# An antibody Fv against a DM2 domain-containing protein

The surface covered by the binder was a patch of helices and adjoining loops on a DM2 domain-containing protein from Pseudomonadota. All structures and binding effects described here were predicted by computer; none was measured.

Target sequence: MATKTTEKKAAAPKSAPKKETATKAASGTKPNALQQPLKPSPELAAIVGDNPLPRGEVVSKVWEHIKKHNLQNPENKREILADDKLKKIFGKDKCSMFEMNKHLAAHLKS

Starting Fv: VH: EVQLVESGGGLVQPGGSLRLSCAASGFTFSKSWMNWVRQAPGKGLEWVGQILDKADNYTTHYAESVKGRFTISRDDSKNSLYLQMNSLKTEDTAVYYCARESPSNLGLYYWGQGTTVTVSS VL: DIVMTQTPLSLSVTPGQPASISCKSSQSLFGLYGPHVLNWVLQKPGQSPQRLIYEVSKRASGVPDRFSGSGSGTDFTLKISRVEAEDVGVYYCMQTGETSTFGQGTKLEIK

In silico complex, binder last:
């Protein structure tokens, strides 16, 4: 096997995992939050519906709403200009798309 | 005609400092977001950082590999972008490009020709 | 940092044949930034990089329609329907957020 030397840190080890399956915890364990359906707040449900959804799907539906209603600032595409529904989530008239993810997380419950 | 011309590259020892410049012309520099990208010899592209425009308070962002050592600044009256590099390491050896972005046109859509920095004992 | 992983890293193509380059992000770009942050950049031999595709699928000015981009979430693809000799170079995917990252690059050669 050819050895690669880099100036970066040590390579990640490659190991076979143990065969032990600790499985007893319920199959819906809390650590998999990105795949776990989360219940939208009433305010968020006005955009994404009432049904619990994975966080990624919530973000996708909010982006569908943003694009449908042309809510990106054309002079700064990283900025979202809130309509009445999004104002209830942001608590203000605009925010960056990065800040929006924090607001969306606050409106989701397990 | 849009032009981005990098300068200030050269040979420097590890631990040293160097300041790069990028002179811009042919567009409204003050309304652009400006980026530095580097390419080590025989390697791929690596984003270094960016500086936004006045409307966004000249906010800067950096790649983790350079954070704390590199500082991006700009002078809109001189249409110039700068990269101050401190505590240089041999892995900082690269061609450094400046690249233009704008708030209404995301992505690096215009690039300079680069300036070479060599960090070696 | 978001890691962008390209496959293959090298591609040798007979002229007139299609080519496909995959780019996978370590996190969902939709879930972080929405759909408009994925770009493709081409660096031809001896030249500075140039933008090829932006917003996942939009061709930059002057880019032929044989180039197309697609994808969502973590998986993105650049396709060239009919490779020509002028297409040689290194193709990079790039995500643009508060920080930006490139894939490792895919070298396309004519055989």
């Amino acid at each position: 096997m050819a050895t690669k030397t880099t100036e970066k840190k040590a390579a990640a080890p490659k190991s076979a995992p143990k065969k032990e399956t600790a499985t007893k915890a319920a199959s819906g364990t809390k650590p998999n939050a990105l795949q776990q359906p989360l219940k939208p707040s009433p305010e968020l449900a006005a955009i994404v519906g009432d049904n619990p959804l994975p966080r990624g799907e919530v973000v996708s539906k909010v982006w569908e709403h943003i694009k449908k209603h042309n809510l990106q600032n054309p002079e700064n595409k990283r900025e979202i200009l809130a309509d009445d529904k999004l104002k209830k989530i942001f608590g203000k008239d605009k925010c960056s798309m990065f800040e929006m993810n924090k607001h969306l997380a606050a409106h989701l419950k397990s | 005609e849009v032009q981005l011309v990098e300068s200030g590259g050269g040979l420097v020892q590890p631990g040293g400092s160097l300041r790069l410049s990028c002179a811009a012309s042919g567009f409204t520099f003050s309304k652009s977001w400006m980026n530095w990208v580097r390419q080590a010899p025989g390697k791929g592209l690596e984003w270094v950082g960016q500086i936004l425009d006045k409307a966004d308070n000249y906010t800067t962002h950096y790649a983790e590999s350079v954070k704390g050592r590199f500082t991006i600044s700009r002078d809109d009256s001189k249409n110039s972008l700068y990269l101050q590099m401190n505590s240089l390491k041999t892995e900082d050896t690269a061609v450094y490009y400046c690249a233009r972005e704008s708030p209404s046109n995301l992505g690096l859509y215009y690039w300079g020709q680069g300036t070479t920095v060599t960090v070696s004992s | 940092d978001i890691v962008m992983t390209q496959t293959p890293l090298s591609l040798s193509v007979t002229p007139g044949q299609p080519a496909s380059i995959s780019c996978k992000s370590s996190q969902s770009l939709f879930g972080l930034y929405g759909p408009h942050v994925l770009n493709w950049v081409l660096q031809k031999p001896g030249q500075s990089p140039q933008r090829l595709i932006y917003e996942v699928s939009k061709r930059a000015s002057g880019v032929p329609d044989r180039f197309s981009g697609s994808g969502s979430g973590t998986d993105f693809t650049l396709k060239i329907s009919r490779v020509e000799a002028e297409d040689v170079g290194v193709y990079y995917c790039m995500q643009t957020g508060e920080t930006s990252t490139f894939g490792q690059g895919t070298k396309l050669e004519i055989k």

Binder residues carry H: for the heavy chain or L: for the light chain, and target residues have no prefix. Numbering is sequential along each chain. Each variant was built on the incumbent, the best design so far, and compared with it.

## CDR-H1 and CDR-L1

The starting Fv could not be placed reliably on the target, so its residues had no assignable contacts. Variant 1 combined H:W33Y in CDR-H1 with L:L32I in CDR-L1. Predicted binding was essentially unchanged. A smaller aromatic ring and a differently branched aliphatic side chain left the placement uncertain.

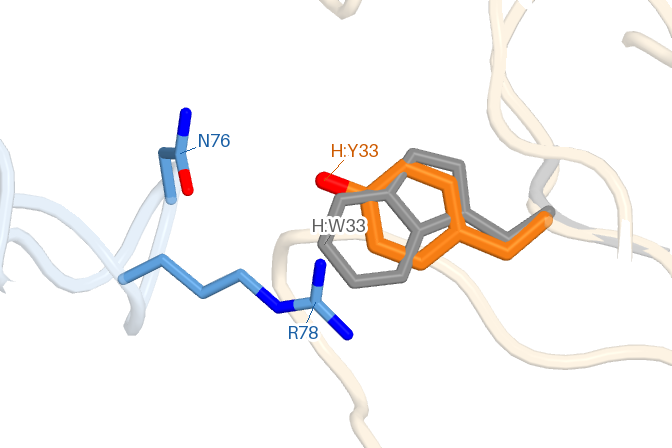
H:W33Y near target N76 and R78, with the old binder overlaid on the new pose (old side chain gray, new orange, target residues blue). Each close-up shows one of several predicted models, with close polar atoms joined by dashes; only those that persist from model to model count as bonds in the text.

Variant 2 made L:F30L and L:H36N, removing two rings from CDR-L1. It was predicted to bind about as well as the start and was not kept. It did adopt a defined pose, with L:L30 against S60 and W63 and L:N36 grazing K67 and Q72.

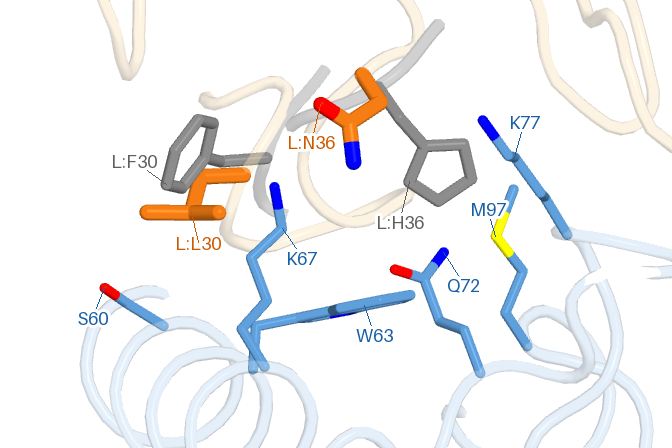
L:H36N and L:F30L with target S60, W63, K67, Q72, K77 and M97.

## CDR-H3 and the light-chain loops

Variant 3 enlarged a CDR-H3 residue with H:S104W and made CDR-L1 more polar with L:L32T. The pair was predicted to diminish binding. No dependable pose emerged to show why.

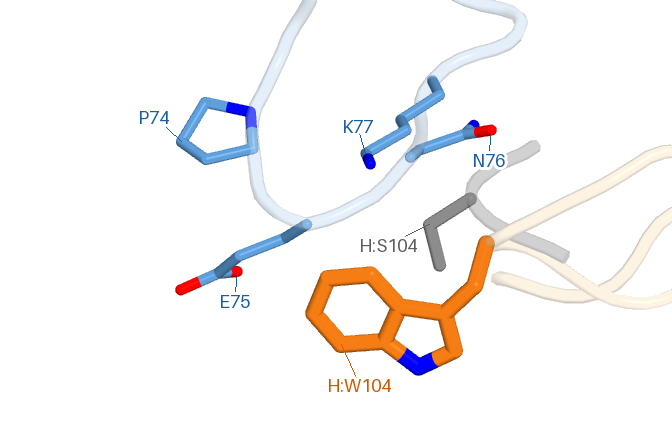
H:S104W beside target P74, E75, N76 and K77, with the old binder overlaid.

In variant 4, H:P103F put an aromatic ring into CDR-H3 while L:Y33A took one from CDR-L1. This Fv was predicted to bind more weakly. Its placement was unresolved, as was the cause.

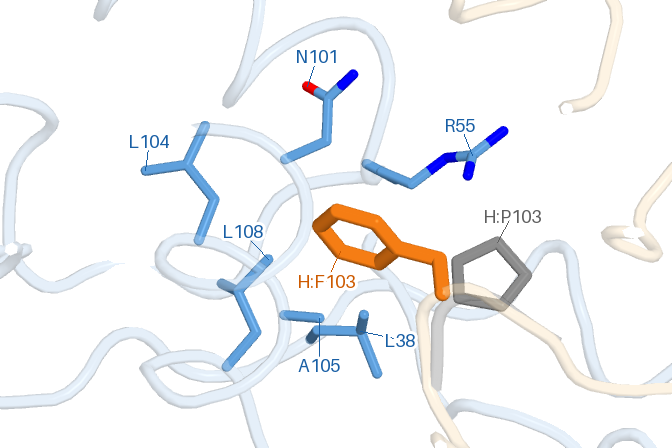
H:P103F near target residues including R55, N101 and L104, with the old binder overlaid.

Variant 5 raised the net positive charge through H:P103R and, in CDR-L2, L:E55A. Weaker binding was predicted. Added positive charge may suit this lysine-rich target poorly, though there were no reliable contacts to confirm that.

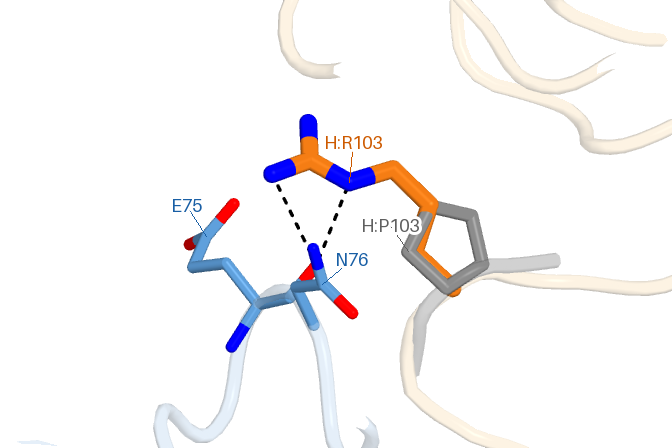
H:P103R with target E75 and N76.

Variant 6 placed polar side chains in both CDR3 loops, through H:L106H and L:G97D. Together they were predicted to diminish binding. The model was too uncertain to implicate either one.

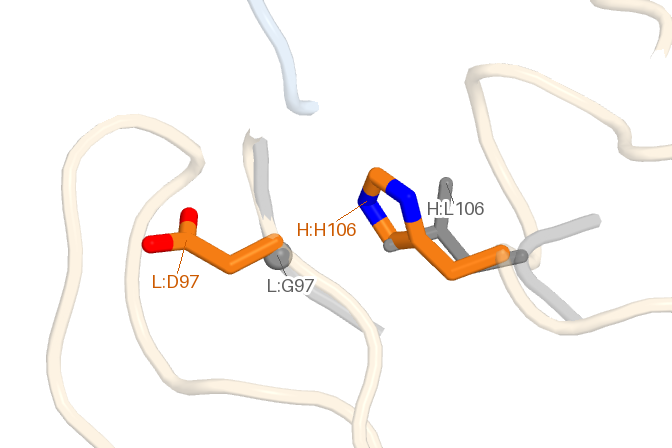
H:L106H and L:G97D, with the old binder overlaid and no target residue close enough to draw.

## CDR-L1 and H:104

Variant 7 shrank two CDR-L1 side chains with L:Y33H and L:H36V. It was predicted to bind more weakly and had no settled pose. Both variants lacking L:Y33 had lost ground, suggesting a role for the tyrosine, although each carried a second substitution.

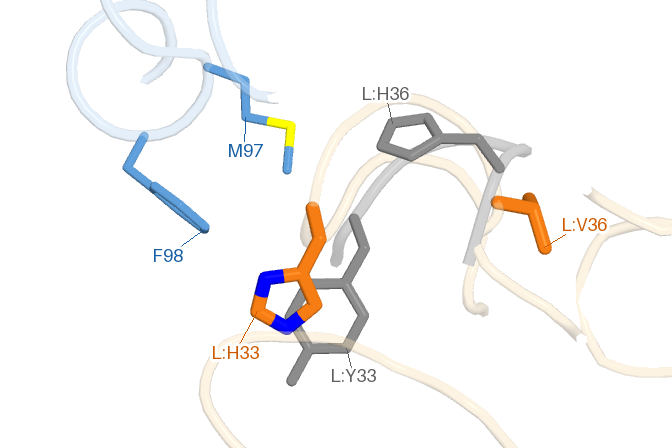
L:Y33H and L:H36V near target M97 and F98, with the old binder overlaid.

Variant 8 carried L:P35D alone, exchanging a CDR-L1 proline for an acidic residue. The substitution was predicted to boost binding, and this variant became the incumbent. The Fv now had a defined pose, yet L:D35 made no persistent target contact. Removing proline's backbone constraint may have let neighboring residues fit the helix bearing W63.

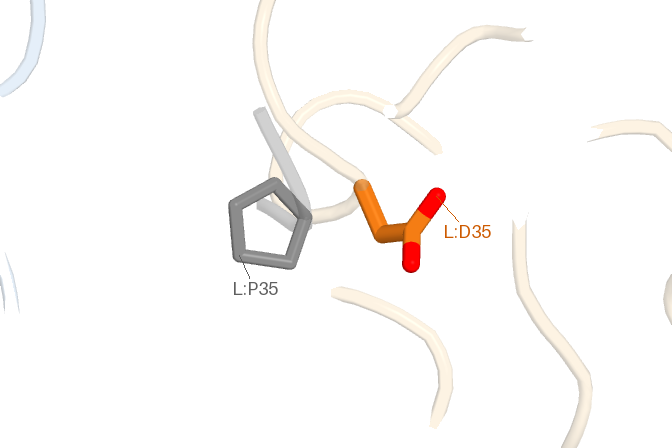
L:P35D, with the old binder overlaid and no target residue within drawing range.

Variant 9 paired H:S104A with L:H36N. The serine had rested on E75 and the histidine on W63. Predicted to bind more tightly, it took over as the incumbent. In a shifted pose, H:A104 still met E75, while L:N36 hydrogen-bonded to K67 and Q72. The L:G34 backbone gained a bond to K67, and the L:L32 backbone lost one to N101.

An amide plausibly suited these polar partners, but its contribution was not isolated. In variant 2, alongside L:L30 and L:P35, the same asparagine had accompanied no net gain.

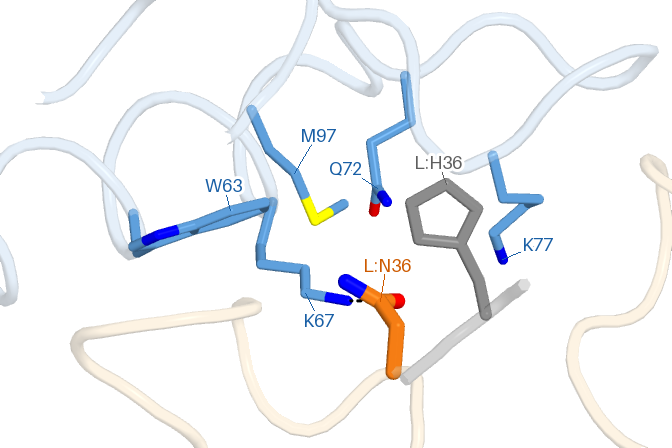
L:H36N among target W63, K67, Q72, K77 and M97.

## Around target K77, R78 and F98

Variant 10 introduced L:G97L in CDR-L3, where the glycine backbone had hydrogen-bonded to R78. It was predicted to bind far more weakly, and the defined pose disappeared. Leucine probably crowded the site or disfavored a backbone shape open to glycine, consistent with the setback in variant 6, which had aspartate here.

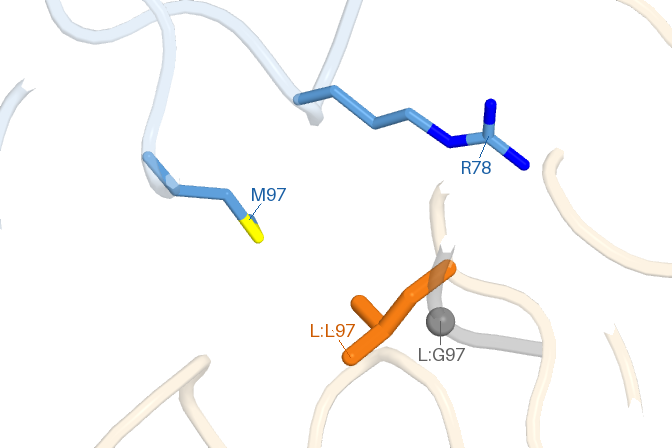
L:G97L with target R78 and M97.

Variant 11 combined L:G34A, at the glycine whose backbone bonded to K67, with L:E98D, at the glutamate lying against F98. These substitutions were predicted to diminish binding sharply, and the Fv could no longer be placed reliably. The added methyl may have distorted CDR-L1, or the shorter acid may have fallen short of F98.

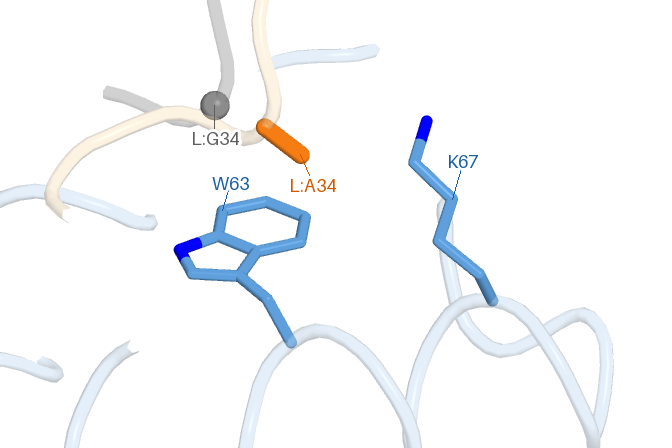
L:G34A with target W63 and K67.

Variant 12 made H:L106F and L:E55G. The leucine had lain against K77 and R78, and the glutamate had formed a salt bridge with K77. The prediction was for weaker binding. H:F106 kept both partners and reached M97, but L:G55 had no stable contact. The pose moved, adding a bond from the L:L32 backbone to W63 while separating H:W33 from N76 and breaking the L:G97 bond to R78. The lost contacts, including the salt bridge, probably outweighed the new ones.

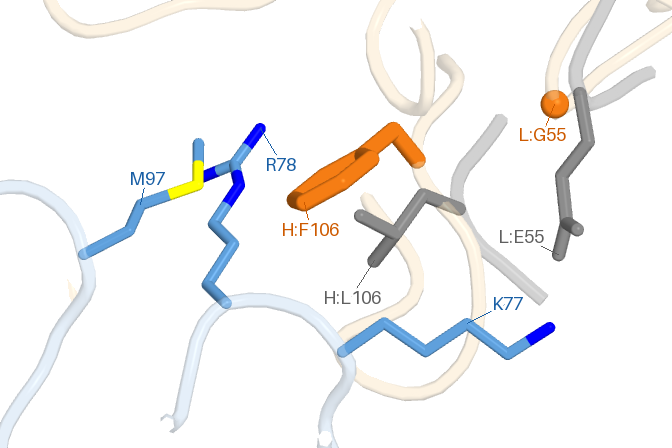
H:L106F and L:E55G with target K77, R78 and M97.

## CDR-L1 along the W63 helix

Variant 13 applied L:D35P, restoring proline where aspartate had no lasting target partner. The reversion was predicted to diminish binding greatly. L:P35 touched K67 and the L:L32 backbone regained its bond to N101, but L:F30 came away from S60, W63 and E64. This supported the inference that position L:35 acted through loop shape.

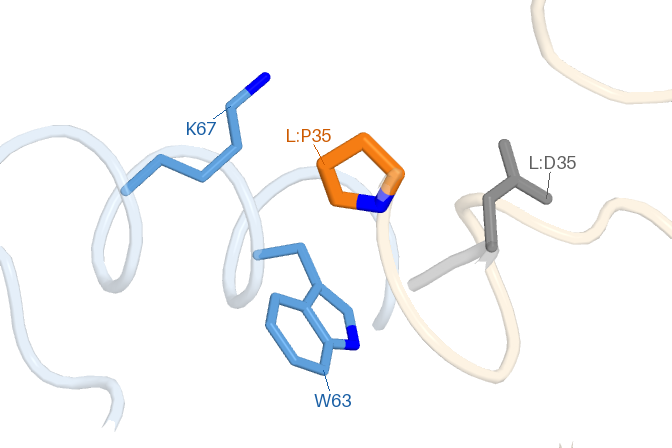
L:D35P with target W63 and K67.

Variant 14 joined H:D56N in CDR-H2 with L:G31Q. The aspartate had only brushed N76, and the glycine had skimmed V59, S60, W63 and N101. This Fv was predicted to bind much more tightly and became the incumbent. H:N56 remained in marginal contact with N76. L:Q31 settled against G56 and hydrogen-bonded to its backbone, while the backbones of L:Q31 and L:F30 both bonded to W63.

Glycine leaves a helix backbone exposed, and glutamine offers the reach and the amide to engage it. The contacts pointed toward L:G31Q, although neither substitution was tested alone.

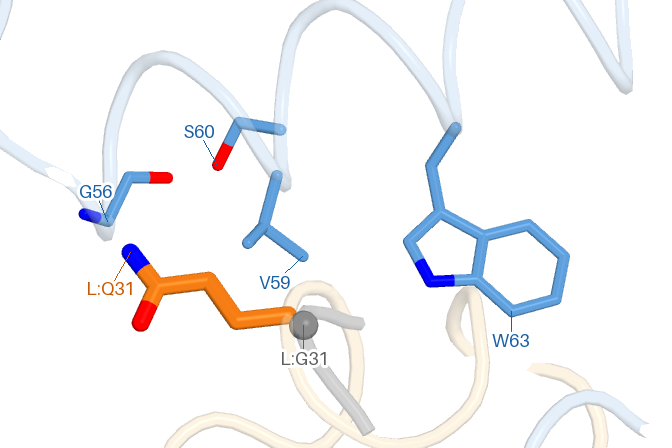
L:G31Q with target G56, V59, S60 and W63.

Variant 15 introduced L:F30P. The phenylalanine had covered S60, W63 and E64, with its backbone bonded to W63. Far weaker binding was predicted. Proline scarcely reached W63, the pose shifted, and the hydrogen bonds from L:Q31 to G56 and W63 and from L:G34 to K67 were lost. Removing the aromatic ring while constraining the backbone probably dislodged the loop.

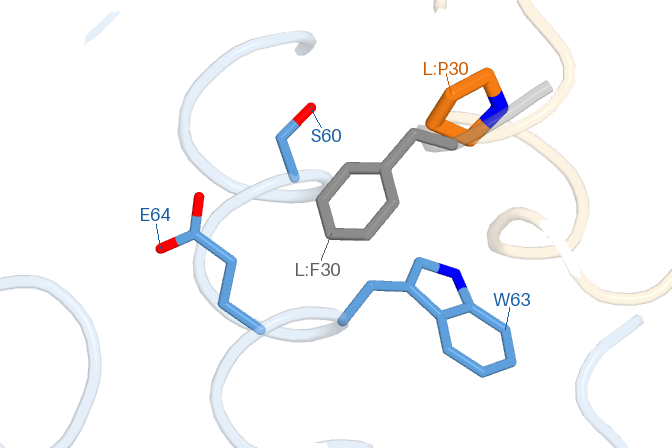
L:F30P with target S60, W63 and E64.

## CDR-H3 and CDR-L2 at the K77 loop

Variant 16 combined H:P103V with L:K58R. The proline had sat against N76 and shared a backbone-to-backbone hydrogen bond with K77, while the lysine had held its positive charge close to that of K77. The pair was predicted to diminish binding severely. Yet H:V103 kept the proline's contacts, L:R58 had no steady partner, and H:E101 gained a salt bridge to R78. These contacts did not explain the loss.

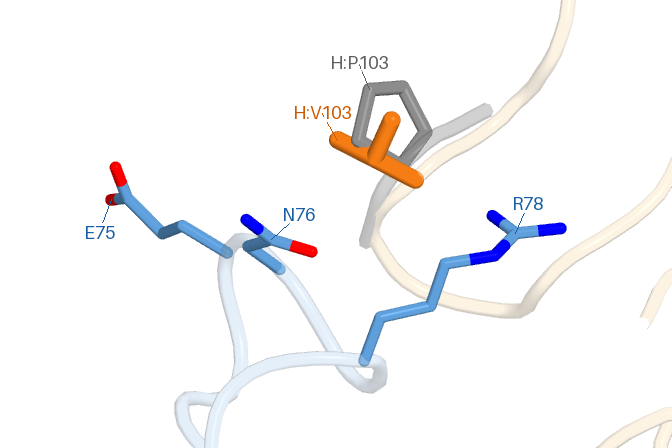
H:P103V with target E75, N76 and R78.

## The whole interface

The best design was variant 14, carrying H:D56N, H:S104A, L:G31Q, L:P35D and L:H36N. It had a well-defined modelled interface and was predicted to bind far more tightly than the start.

Final Fv: VH: EVQLVESGGGLVQPGGSLRLSCAASGFTFSKSWMNWVRQAPGKGLEWVGQILDKANNYTTHYAESVKGRFTISRDDSKNSLYLQMNSLKTEDTAVYYCARESPANLGLYYWGQGTTVTVSS VL: DIVMTQTPLSLSVTPGQPASISCKSSQSLFQLYGDNVLNWVLQKPGQSPQRLIYEVSKRASGVPDRFSGSGSGTDFTLKISRVEAEDVGVYYCMQTGETSTFGQGTKLEIK

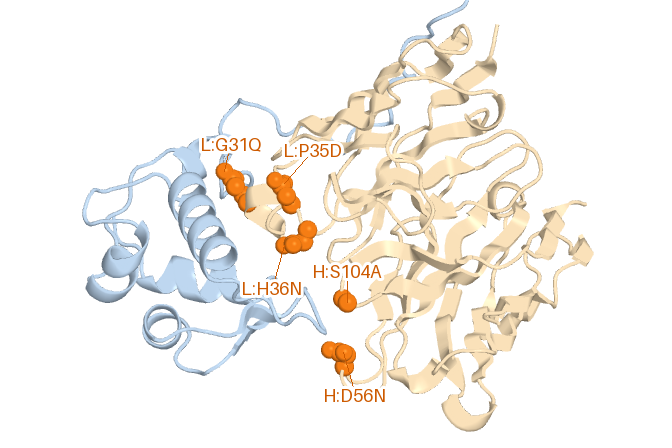
The final complex, with the target pale blue, the binder pale orange and side chains that differ from the start as orange spheres.

Along the target helix, the predictions favored an aromatic ring at L:30 over W63, a long amide at L:31 reaching G56, glycine at L:34, aspartate rather than proline at L:35, and a short amide at L:36 for K67 and Q72. At the N76–R78 loop, the favored design kept packing from H:W33, H:P103 and H:L106, an acid at L:55 for K77, and hydrogen bonds to R78 from H:Q50 and the L:G97 backbone. The L:Y33 ring covered M97 and F98, with L:E98 also against F98.

The clearest things to avoid, each predicted to diminish binding on its own, were proline at L:30 or L:35 and a bulky leucine at L:97. The other preferences rested on paired substitutions or modelled contacts alone and were less certain.